# Reworking a Minibinder Against a Tox-MPTase4 Domain Protein

Target, a bacterial Tox-MPTase4 domain-containing protein (possibly one domain of it): MAAKGTTDFIEGRLGGVLYDTTKLGRLEGYLGRRGVTLQVGDEFLPLGKAGGFDAVNGRLALKSNPTEYEVWHELNHYIQYRKLGPEAYSAQGRIAKEQYVFDALENSPKRWGALTPEQRTHAVDYIYAVGGIR

Starting minibinder, 75 residues: SRKERLDAKFARIEERMEEVRRSLGPADARLLEIFVVQLLFDRIETEISPDLDDAREDLRRFERAFERFVERLER

A model of the two together, with the target as the first chain:
């Protein structure tokens, strides 16, 4: 009975490294002390989304077993929010918010270099799909 | 403590960035923001890290890259 399939599904999406669970727990505390609720679970996101940052309600959401790539994406939205404050952050359109995140990731040799080729392709495809540039 | 020394180093670099910002035009200010974002990200990752040795080395590398950027501006 090989019912289930494989516990191998613990590998991250697009071949990426899963975010360390100890760090994820500490990140929850860090964000919570700053008014942002970390929500990890598929139930917190619409079908087809891997994460989201809701500045209005103070929520950072990730699907179960997030990769570093997925965590870093949402954390860069949080960083921009902290730099700009709620009003200036919310005044931006989606393209500007996503462009900031893409630029932050691509310009980090450590983090960009740690992505799989498939994840880097995804980041480039995503920024073009939302209407941004590389 | 190691944490306190790292926190102090983050603060010194942030202060240096603010000094540099005061002399920049808009285009160079945008380039500076790339470094600012990376430092803020690294600050969060350091705060939640169970092991500070990697954080210390990452900050050293960051500081070298930032100072190279500053040197290019002075040309």
């Amino acid at each position: 009975m090989a019912a289930k399939g494989t516990t191998d599904f613990i590998e991250g999406r697009l071949g990426g490294v899963l975010y360390d669970t100890t760090k994820l727990g500490r990140l929850e505390g860090y964000l919570g002390r700053r008014g942002v609720t970390l929500q990890v679970g598929d139930e917190f996101l619409p079908l087809g989304k891997a994460g989201g940052f809701d500045a209005v309600n103070g929520r950072l959401a990730l699907k179960s077993n997030p990769t570093e790539y997925e965590v870093w994406h949402e954390l860069n939205h949080y960083i921009q929010y902290r730099k700009l404050g709620p009003e200036a952050y919310s005044a931006q359109g989606r393209i500007a918010k996503e462009q900031y995140v893409f630029d932050a990731l691509e310009n980090s040799p450590k983090r960009w270099g740690a992505l799989t080729p498939e994840q880097r392709t995804h980041a480039v495809d995503y920024i073009y799909a939302v209407g941004g540039i590389r | 403590s190691r944490k306190e020394r790292l926190d102090a180093k983050f603060a010194r670099i942030e202060e240096r960035m603010e000094e540099v910002r005061r002399s920049l035009g808009p285009a160079d200010a945008r380039l500076l923001e790339i470094f600012v974002v990376q430092l803020l990200f690294d600050r969060i990752e350091t705060e939640i890290s169970p092991d500070l040795d990697d954080a210390r080395e990452d900050l050293r590398r960051f500081e070298r890259a930032f100072e190279r950027f500053v040197e290019r501006l002075e040309r």

The site on the target is a greasy patch ringed by positive charge. L27, Y30, W72, L75, Y78 and I79 form the patch, K23, R26, K83, K110 and R111 supply the charge, and Y100, A104, N107 and S108 extend the surface.

The binder meets it mostly with helix 2. In the starting design, binder I44, F41 and I48 cover the greasy patch, while E33, D42 and E45 pair with K83, R111 and K23. Binder Q38 hydrogen-bonds near A104, S108 and R111. From helix 3, D58 pairs with K110.

Both the complexes and the verdicts on binding are computed, the verdicts being read from the predicted structures; nothing here is measured. Each design mutates the template, meaning the best design so far, and replaces it only if it is predicted to bind better.

## I44→F

Mutating I44, in the middle of helix 2, to phenylalanine leaves predicted affinity about the same, so the template stays. I44 touches target Y30, L75, Y78 and I79. F44 keeps all four and adds L27, but binder F41 loses L75 and E45 loses its hydrogen bond to Y19. The larger ring probably gains about as much as its neighbors give up.

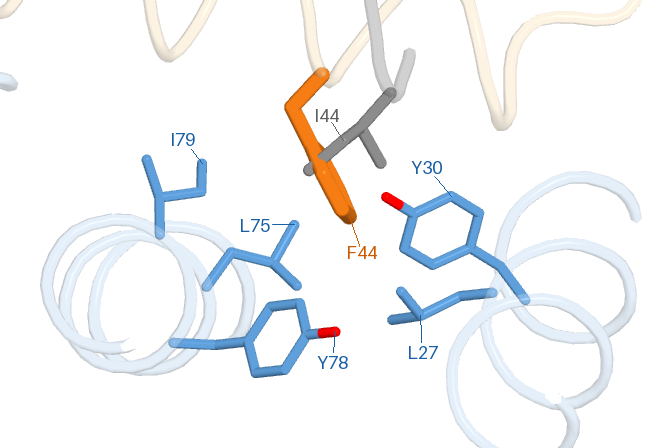
Close-up of I44→F with target L27, Y30, L75, Y78 and I79; the old side chain is gray, the new one orange and the target's residues blue. Dashes in these pictures mark polar contacts in a single prediction; the text follows the consensus of the predictions, so the two can differ.

## I34→L + F41→Y + I44→V + E47→D

With these four helix 2 mutations, the design is a poorer predicted binder. L34 still touches N107, and D47 still touches Y30. Y41 keeps F41's contacts and adds a hydrogen bond to W72, while V44 loses Y78. The smaller valine may fill the greasy patch less well, but the four effects can't be separated.

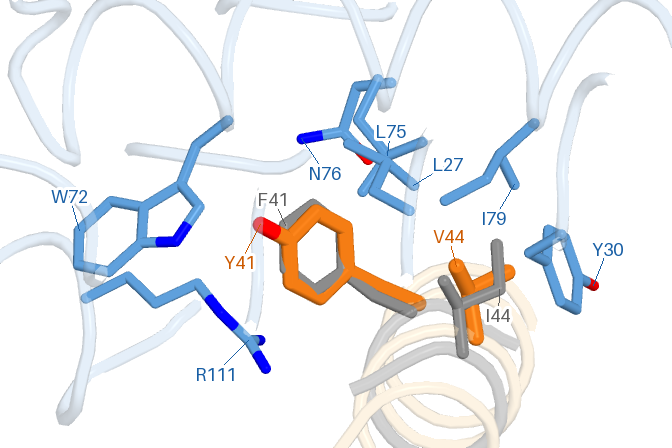
Close-up of F41→Y and I44→V with target L27, Y30, W72, L75, N76, I79 and R111.

## D42→I + I48→L + P50→N + D58→T

Together, these mutations in helix 2, the following loop and helix 3 are predicted to destabilize the complex strongly. I42 has no steady contact where D42 paired with R111. L48 keeps K23, R26 and L27 but loses Y30, and N50 trades P50's contact with K23 for a marginal one with R26. T58 hydrogen-bonds to K110 instead of pairing with it, though binder D54 now does. Losing two acids beside a basic surface is a likely contributor.

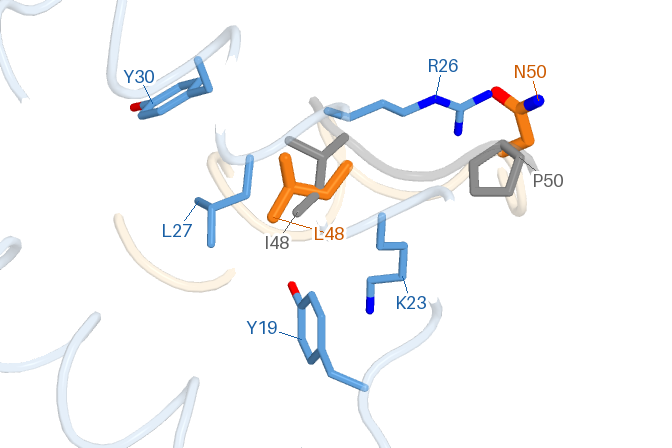
Close-up of I48→L and P50→N with target Y19, K23, R26, L27 and Y30.

## F41→Y + E45→D + I48→V + D58→S

Predicted affinity decreases with this set. Y41 gains hydrogen bonds to N76 and the backbone of A104 but loses L75. D45 gives up Y19 and K23 to pair with K110 and R111, V48 loses Y30, and S58 hardly meets K110. Added polar contacts evidently don't make up for the rest, perhaps because the smaller V48 covers less greasy surface.

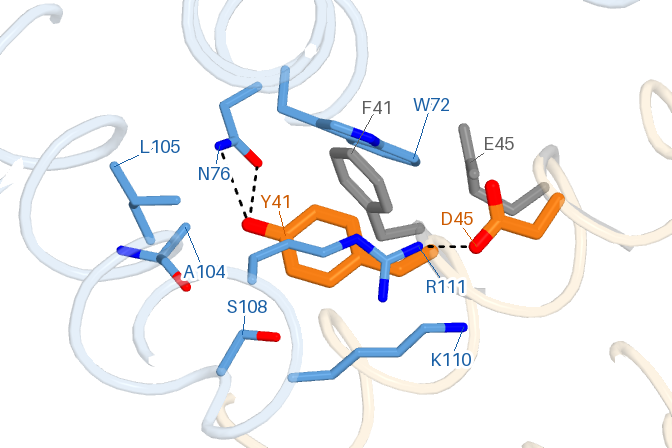
Close-up of F41→Y and E45→D with target W72, N76, A104, L105, S108, K110 and R111.

## D42→E

Lengthening this helix 2 acid by one carbon gives a poorer predicted binder. E42 keeps the salt bridge with R111, and binder E47 even gains one with target R33. The only listed loss is L40's contact with K83. The contacts don't account for the drop; they show only that keeping the charge is not enough.

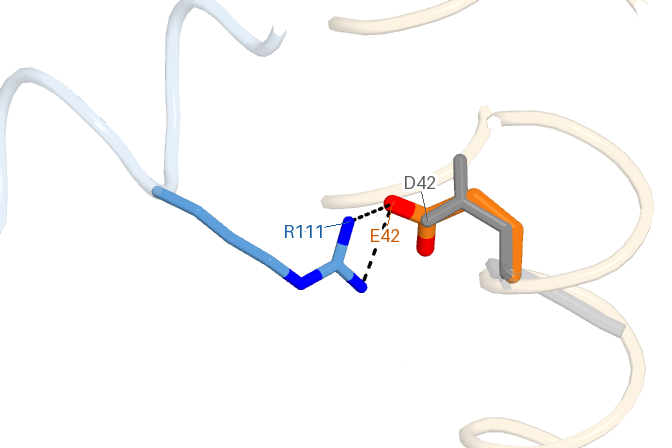
Close-up of D42→E with target R111.

## D42→P

Replacing the same acid with proline leaves predicted affinity about where it was, and the template is kept. P42 drops the R111 salt bridge, E33 loses K83, and I34 loses N107. In return, V37 reaches I79 and K83, and Q38 hydrogen-bonds to N76. These gains may offset the losses, which suggests that the D42 salt bridge is not indispensable.

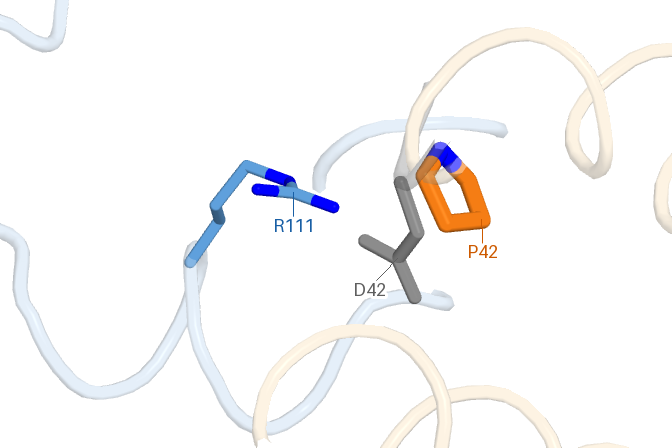
Close-up of D42→P with target R111.

## I48→W

A tryptophan at position 48, near the end of helix 2, makes the design a far poorer predicted binder. I48 sits against K23, R26, L27 and Y30. With W48, the prediction doesn't settle on a reliable way of docking, so no new contacts can be read. Since this is the only mutation, the bulk of tryptophan is the likely problem.

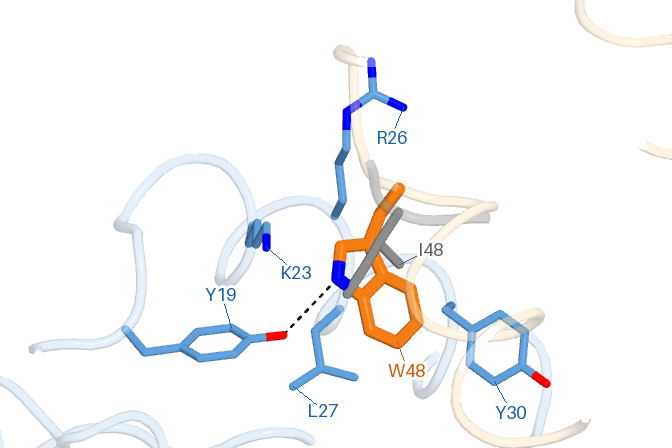
Close-up of I48→W with target Y19, K23, R26, L27 and Y30.

## V36→Q + F41→K + I48→Q + D58→W

This combination is predicted to destabilize the complex severely, and its placement on the target is too uncertain to interpret. In the template, V36 makes only slight contact with K83, but F41 and I48 cover greasy surface and D58 pairs with K110. Putting a positive lysine near R111 and a polar glutamine at position 48 plausibly hurts, though no single mutation can be blamed.

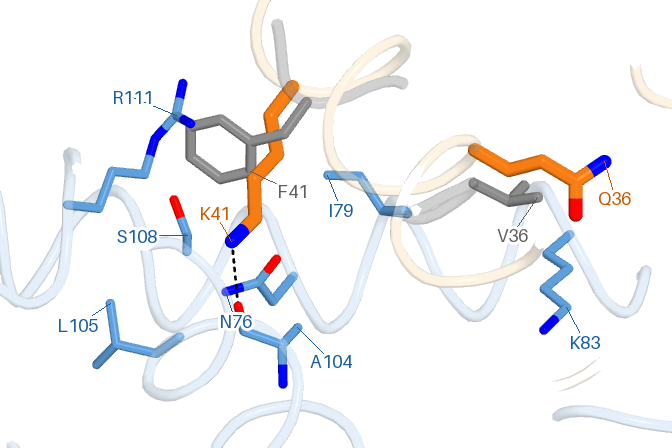
Close-up of V36→Q and F41→K with target N76, I79, K83, A104, L105, S108 and R111.

## I34→M + V36→I + E45→R + I48→D

Predicted affinity is much lower for this helix 2 set, and again no dependable complex emerges. The template's E45 hydrogen-bonds to Y19 and pairs with K23; R45 would bring positive charge toward positive charge. D48 also puts an acid where I48 met L27 and Y30. Either could contribute, and the design doesn't tell them apart.

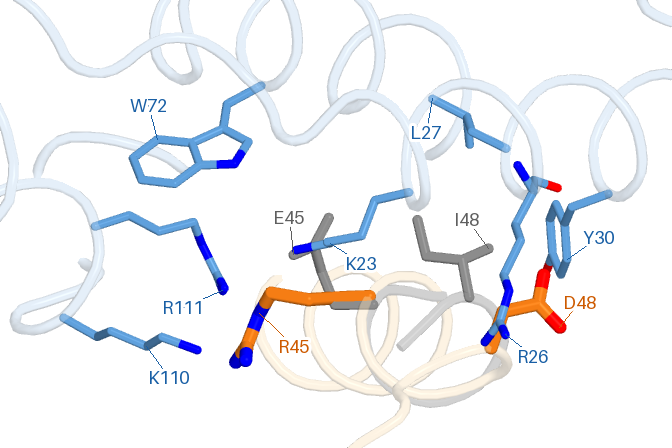
Close-up of E45→R and I48→D, with the variant laid onto the earlier design's pose, and target K23, R26, L27, Y30, W72, K110 and R111.

## L40→F

Swapping this helix 2 leucine for phenylalanine brings no real change in predicted affinity, so the template remains. L40 touches I79 and K83; F40 keeps I79 and exchanges K83 for R82. One greasy side chain replaces another, which may be why so little shifts.

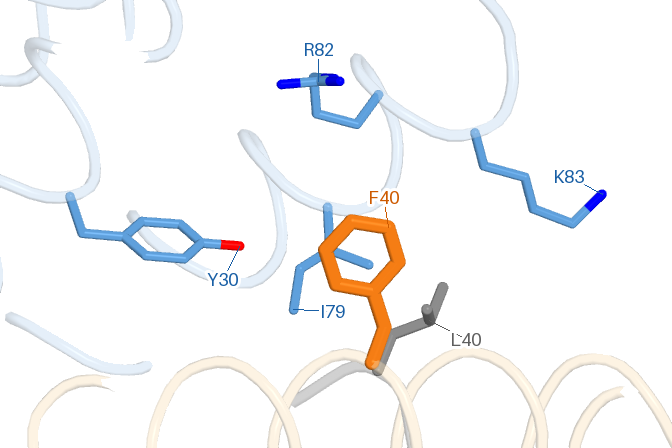
Close-up of L40→F with target Y30, I79, R82 and K83.

## E33→V

Near the start of helix 2, this mutation lowers predicted affinity. E33 forms a salt bridge with K83, whereas V33 makes no steady contact with the target. With nothing else mutated, the lost charge pairing is the likeliest reason.

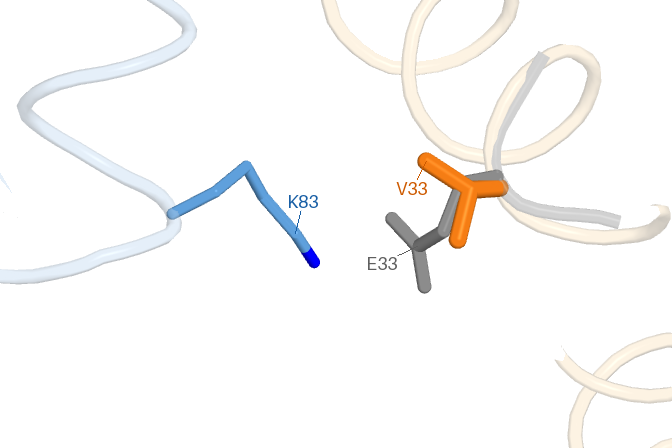
Close-up of E33→V with target K83.

## V36→I + Q38→D + D42→F + P50→E

As a group, these mutations make a much poorer predicted binder. There are gains: I36 touches K83, D38 pairs with R111, and E50 pairs with R26. But D38 loses Q38's hydrogen bonds to S108 and the A104 backbone, F42 only grazes R111, and S49 loses its backbone hydrogen bond to R26. New salt bridges may not repay the lost hydrogen bonds, though the set hides each mutation's share.

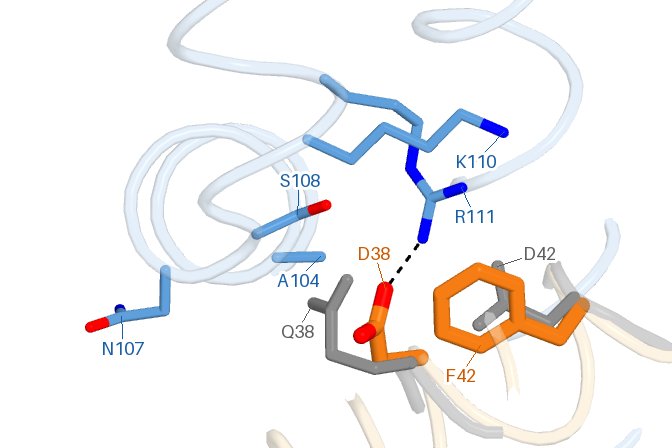
Close-up of Q38→D and D42→F with target A104, N107, S108, K110 and R111.

## A29→Q

This mutation, early in helix 2, leaves predicted affinity essentially level, and the template is unchanged. Neither A29 nor Q29 makes steady contact with the target, which fits the flat result.

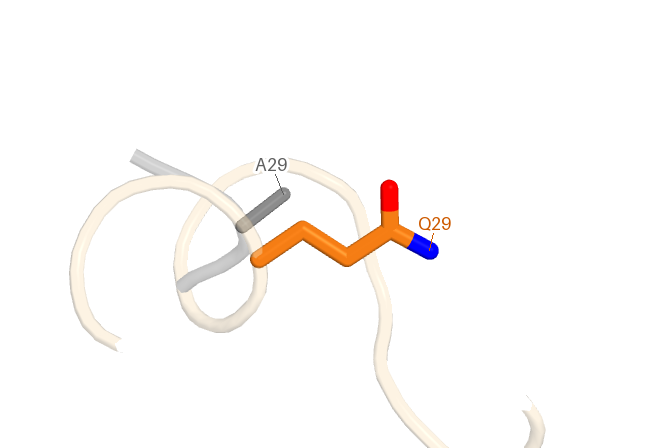
Close-up of A29→Q, with no target residue near enough to be drawn.

## Q38→N

Shortening this helix 2 amide by one carbon gives a better predicted binder, and N38 enters the template. N38 keeps the hydrogen bonds to R111 and the A104 backbone and still touches S108, losing only the hydrogen bond to S108. Elsewhere, R30 pairs with D103, V37 touches K83, and R61 touches P109. The shorter amide may allow a closer fit while staying polar. The credit belongs to this one mutation, though not to any one contact.

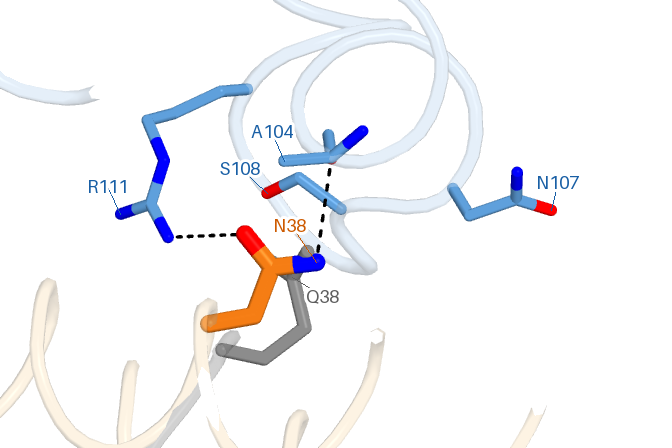
Close-up of Q38→N with target A104, N107, S108 and R111.

## V37→I + L40→M + E45→Q + R61→Y

Measured against the N38 template, this set is predicted to bind about equally well, so nothing is carried forward. I37 adds I79, and M40 adds R82 and K83. Against that, Q45 only skims Y19 and K23, having lost E45's charge, and Y61 drops P109. N38 also loses S108. Extra greasy contact may be balancing weaker polar contact.

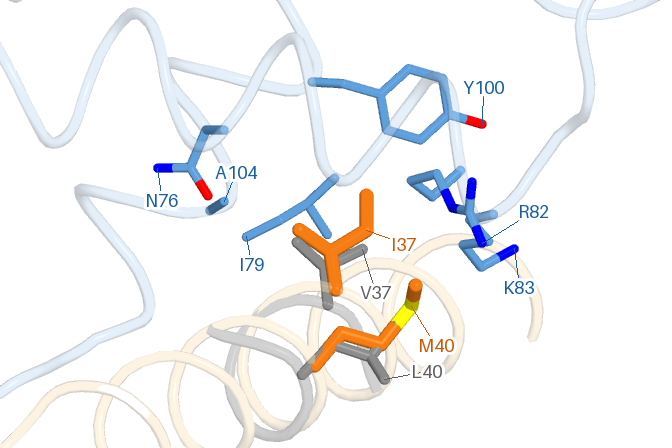
Close-up of V37→I and L40→M with target N76, I79, R82, K83, Y100 and A104.

## R30→S + I44→P + I48→V + F62→H

Predicted affinity falls sharply with these mutations, and the binder docks in a different pose. P44 touches R111 rather than Y30, L75, Y78 and I79. V48 and H62 have no steady contacts, and S30 hydrogen-bonds to the backbone of R82 instead of pairing with D103. Proline tends to disrupt helices, so P44 is a suspect, but an unproven one.

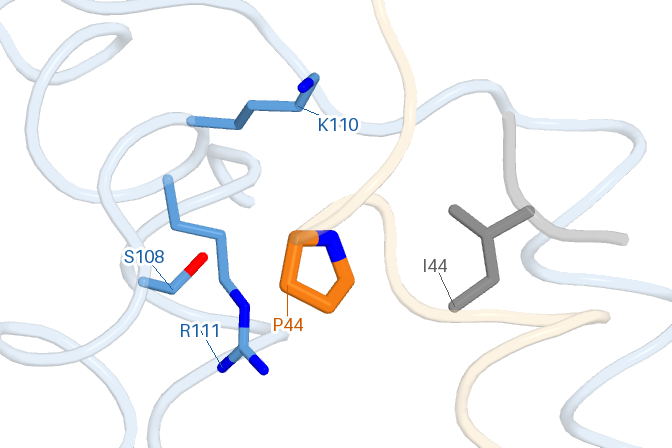
Close-up of I44→P, with the old binder laid onto the new pose, and target S108, K110 and R111.

## L40→Q

On its own, this helix 2 mutation produces no meaningful change in predicted affinity, and L40 stays in the template. Q40 meets I79 only lightly where L40 rested firmly, and V37 loses K83. Position 40 seems to contribute little through greasiness alone.

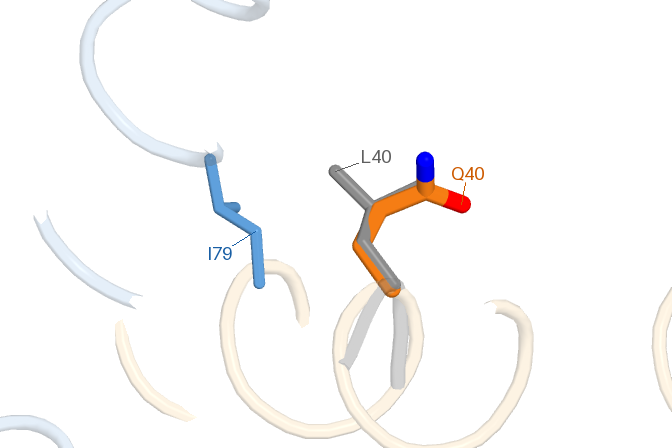
Close-up of L40→Q with target I79.

## S23→G + V37→A + L40→Q + F41→L

This group is predicted to stabilize the complex, and all four mutations join the template. G23, in helix 1, has no steady contact, as S23 had none. A37 keeps Y100 but loses K83, Q40 touches I79, and L41 keeps W72, L75, I79 and R111 while dropping N76. Binder E45 gains a hydrogen bond to W72 and a salt bridge with K110. Smaller side chains at 37 and 41 may let the helix settle better. L40→Q was neutral alone, but the other three are untested singly.

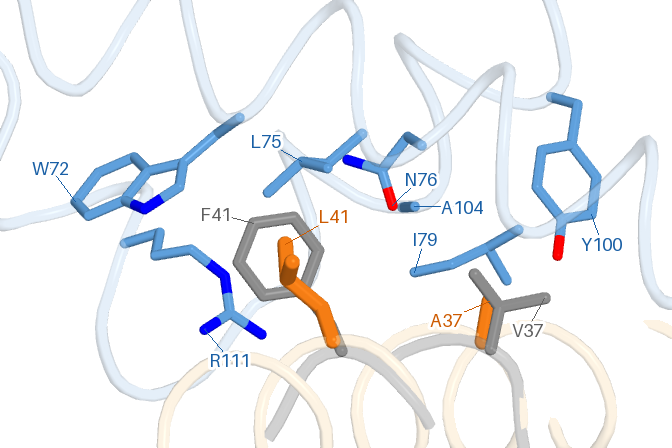
Close-up of V37→A and F41→L with target W72, L75, N76, I79, Y100, A104 and R111.

## N38→S + Q40→L + D42→L + I48→H

Made on the updated template, this design is a drastically poorer predicted binder, with no trustworthy placement on the target. At stake are N38's hydrogen bonds around A104 and R111, D42's salt bridge with R111, and I48's contacts with K23, R26, L27 and Y30. Polar H48 is a plausible weak point against L27, but the mutations come together.

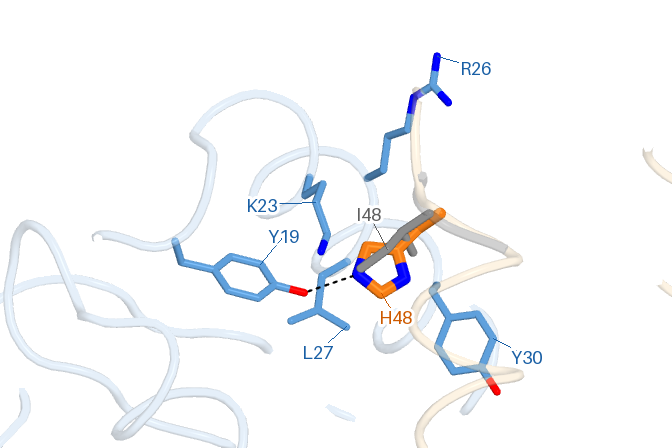
Close-up of I48→H with target Y19, K23, R26, L27 and Y30.

## The final design

The best design overall is the template carrying S23→G, V37→A, Q38→N, L40→Q and F41→L. Its predicted affinity is far higher than the starting design's, and its modelled interface is confident.

Final minibinder: SRKERLDAKFARIEERMEEVRRGLGPADARLLEIFVANLQLDRIETEISPDLDDAREDLRRFERAFERFVERLER

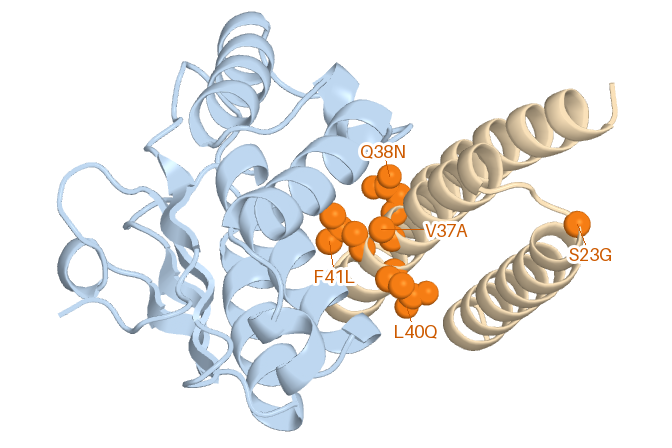
The whole final complex, with the target in pale blue, the binder in pale orange and the side chains that differ from the start as orange spheres.

## What this target wants from a binder

The predictions favor a helix with a greasy face for L27, Y30, W72, L75 and I79, flanked by acids for the surrounding lysines and arginines.

Binder position 48 looks the least forgiving. Isoleucine is the best choice seen; tryptophan fails badly alone, and every other replacement sits in a losing set. Position 44 accepts isoleucine or phenylalanine, while valine and proline appear only in poorer designs. At 41, leucine belongs to the best design, and tyrosine and lysine only to losing ones.

Position 38 favors asparagine, a short, uncharged amide that reaches A104 and R111. Aspartate and serine there come only with large losses, in mixed sets. At 37, small alanine suits the space by Y100, though its own share of the gain is unknown. Position 40 is tolerant.

For charge, keep E33 for K83, the clearest case. E45 suits K23 and K110; arginine there is a poor bet, though glutamine is tolerated in a neutral set. D58 for K110 is sensible but never tested alone. D42 is subtler: glutamate lowers predicted affinity, yet proline does not, so its salt bridge matters less than it appears.

Avoid bulk or polarity at 48 and positive charge facing the basic rim. Don't count contacts as proof, either: several designs gain salt bridges or hydrogen bonds and are still predicted to bind less well.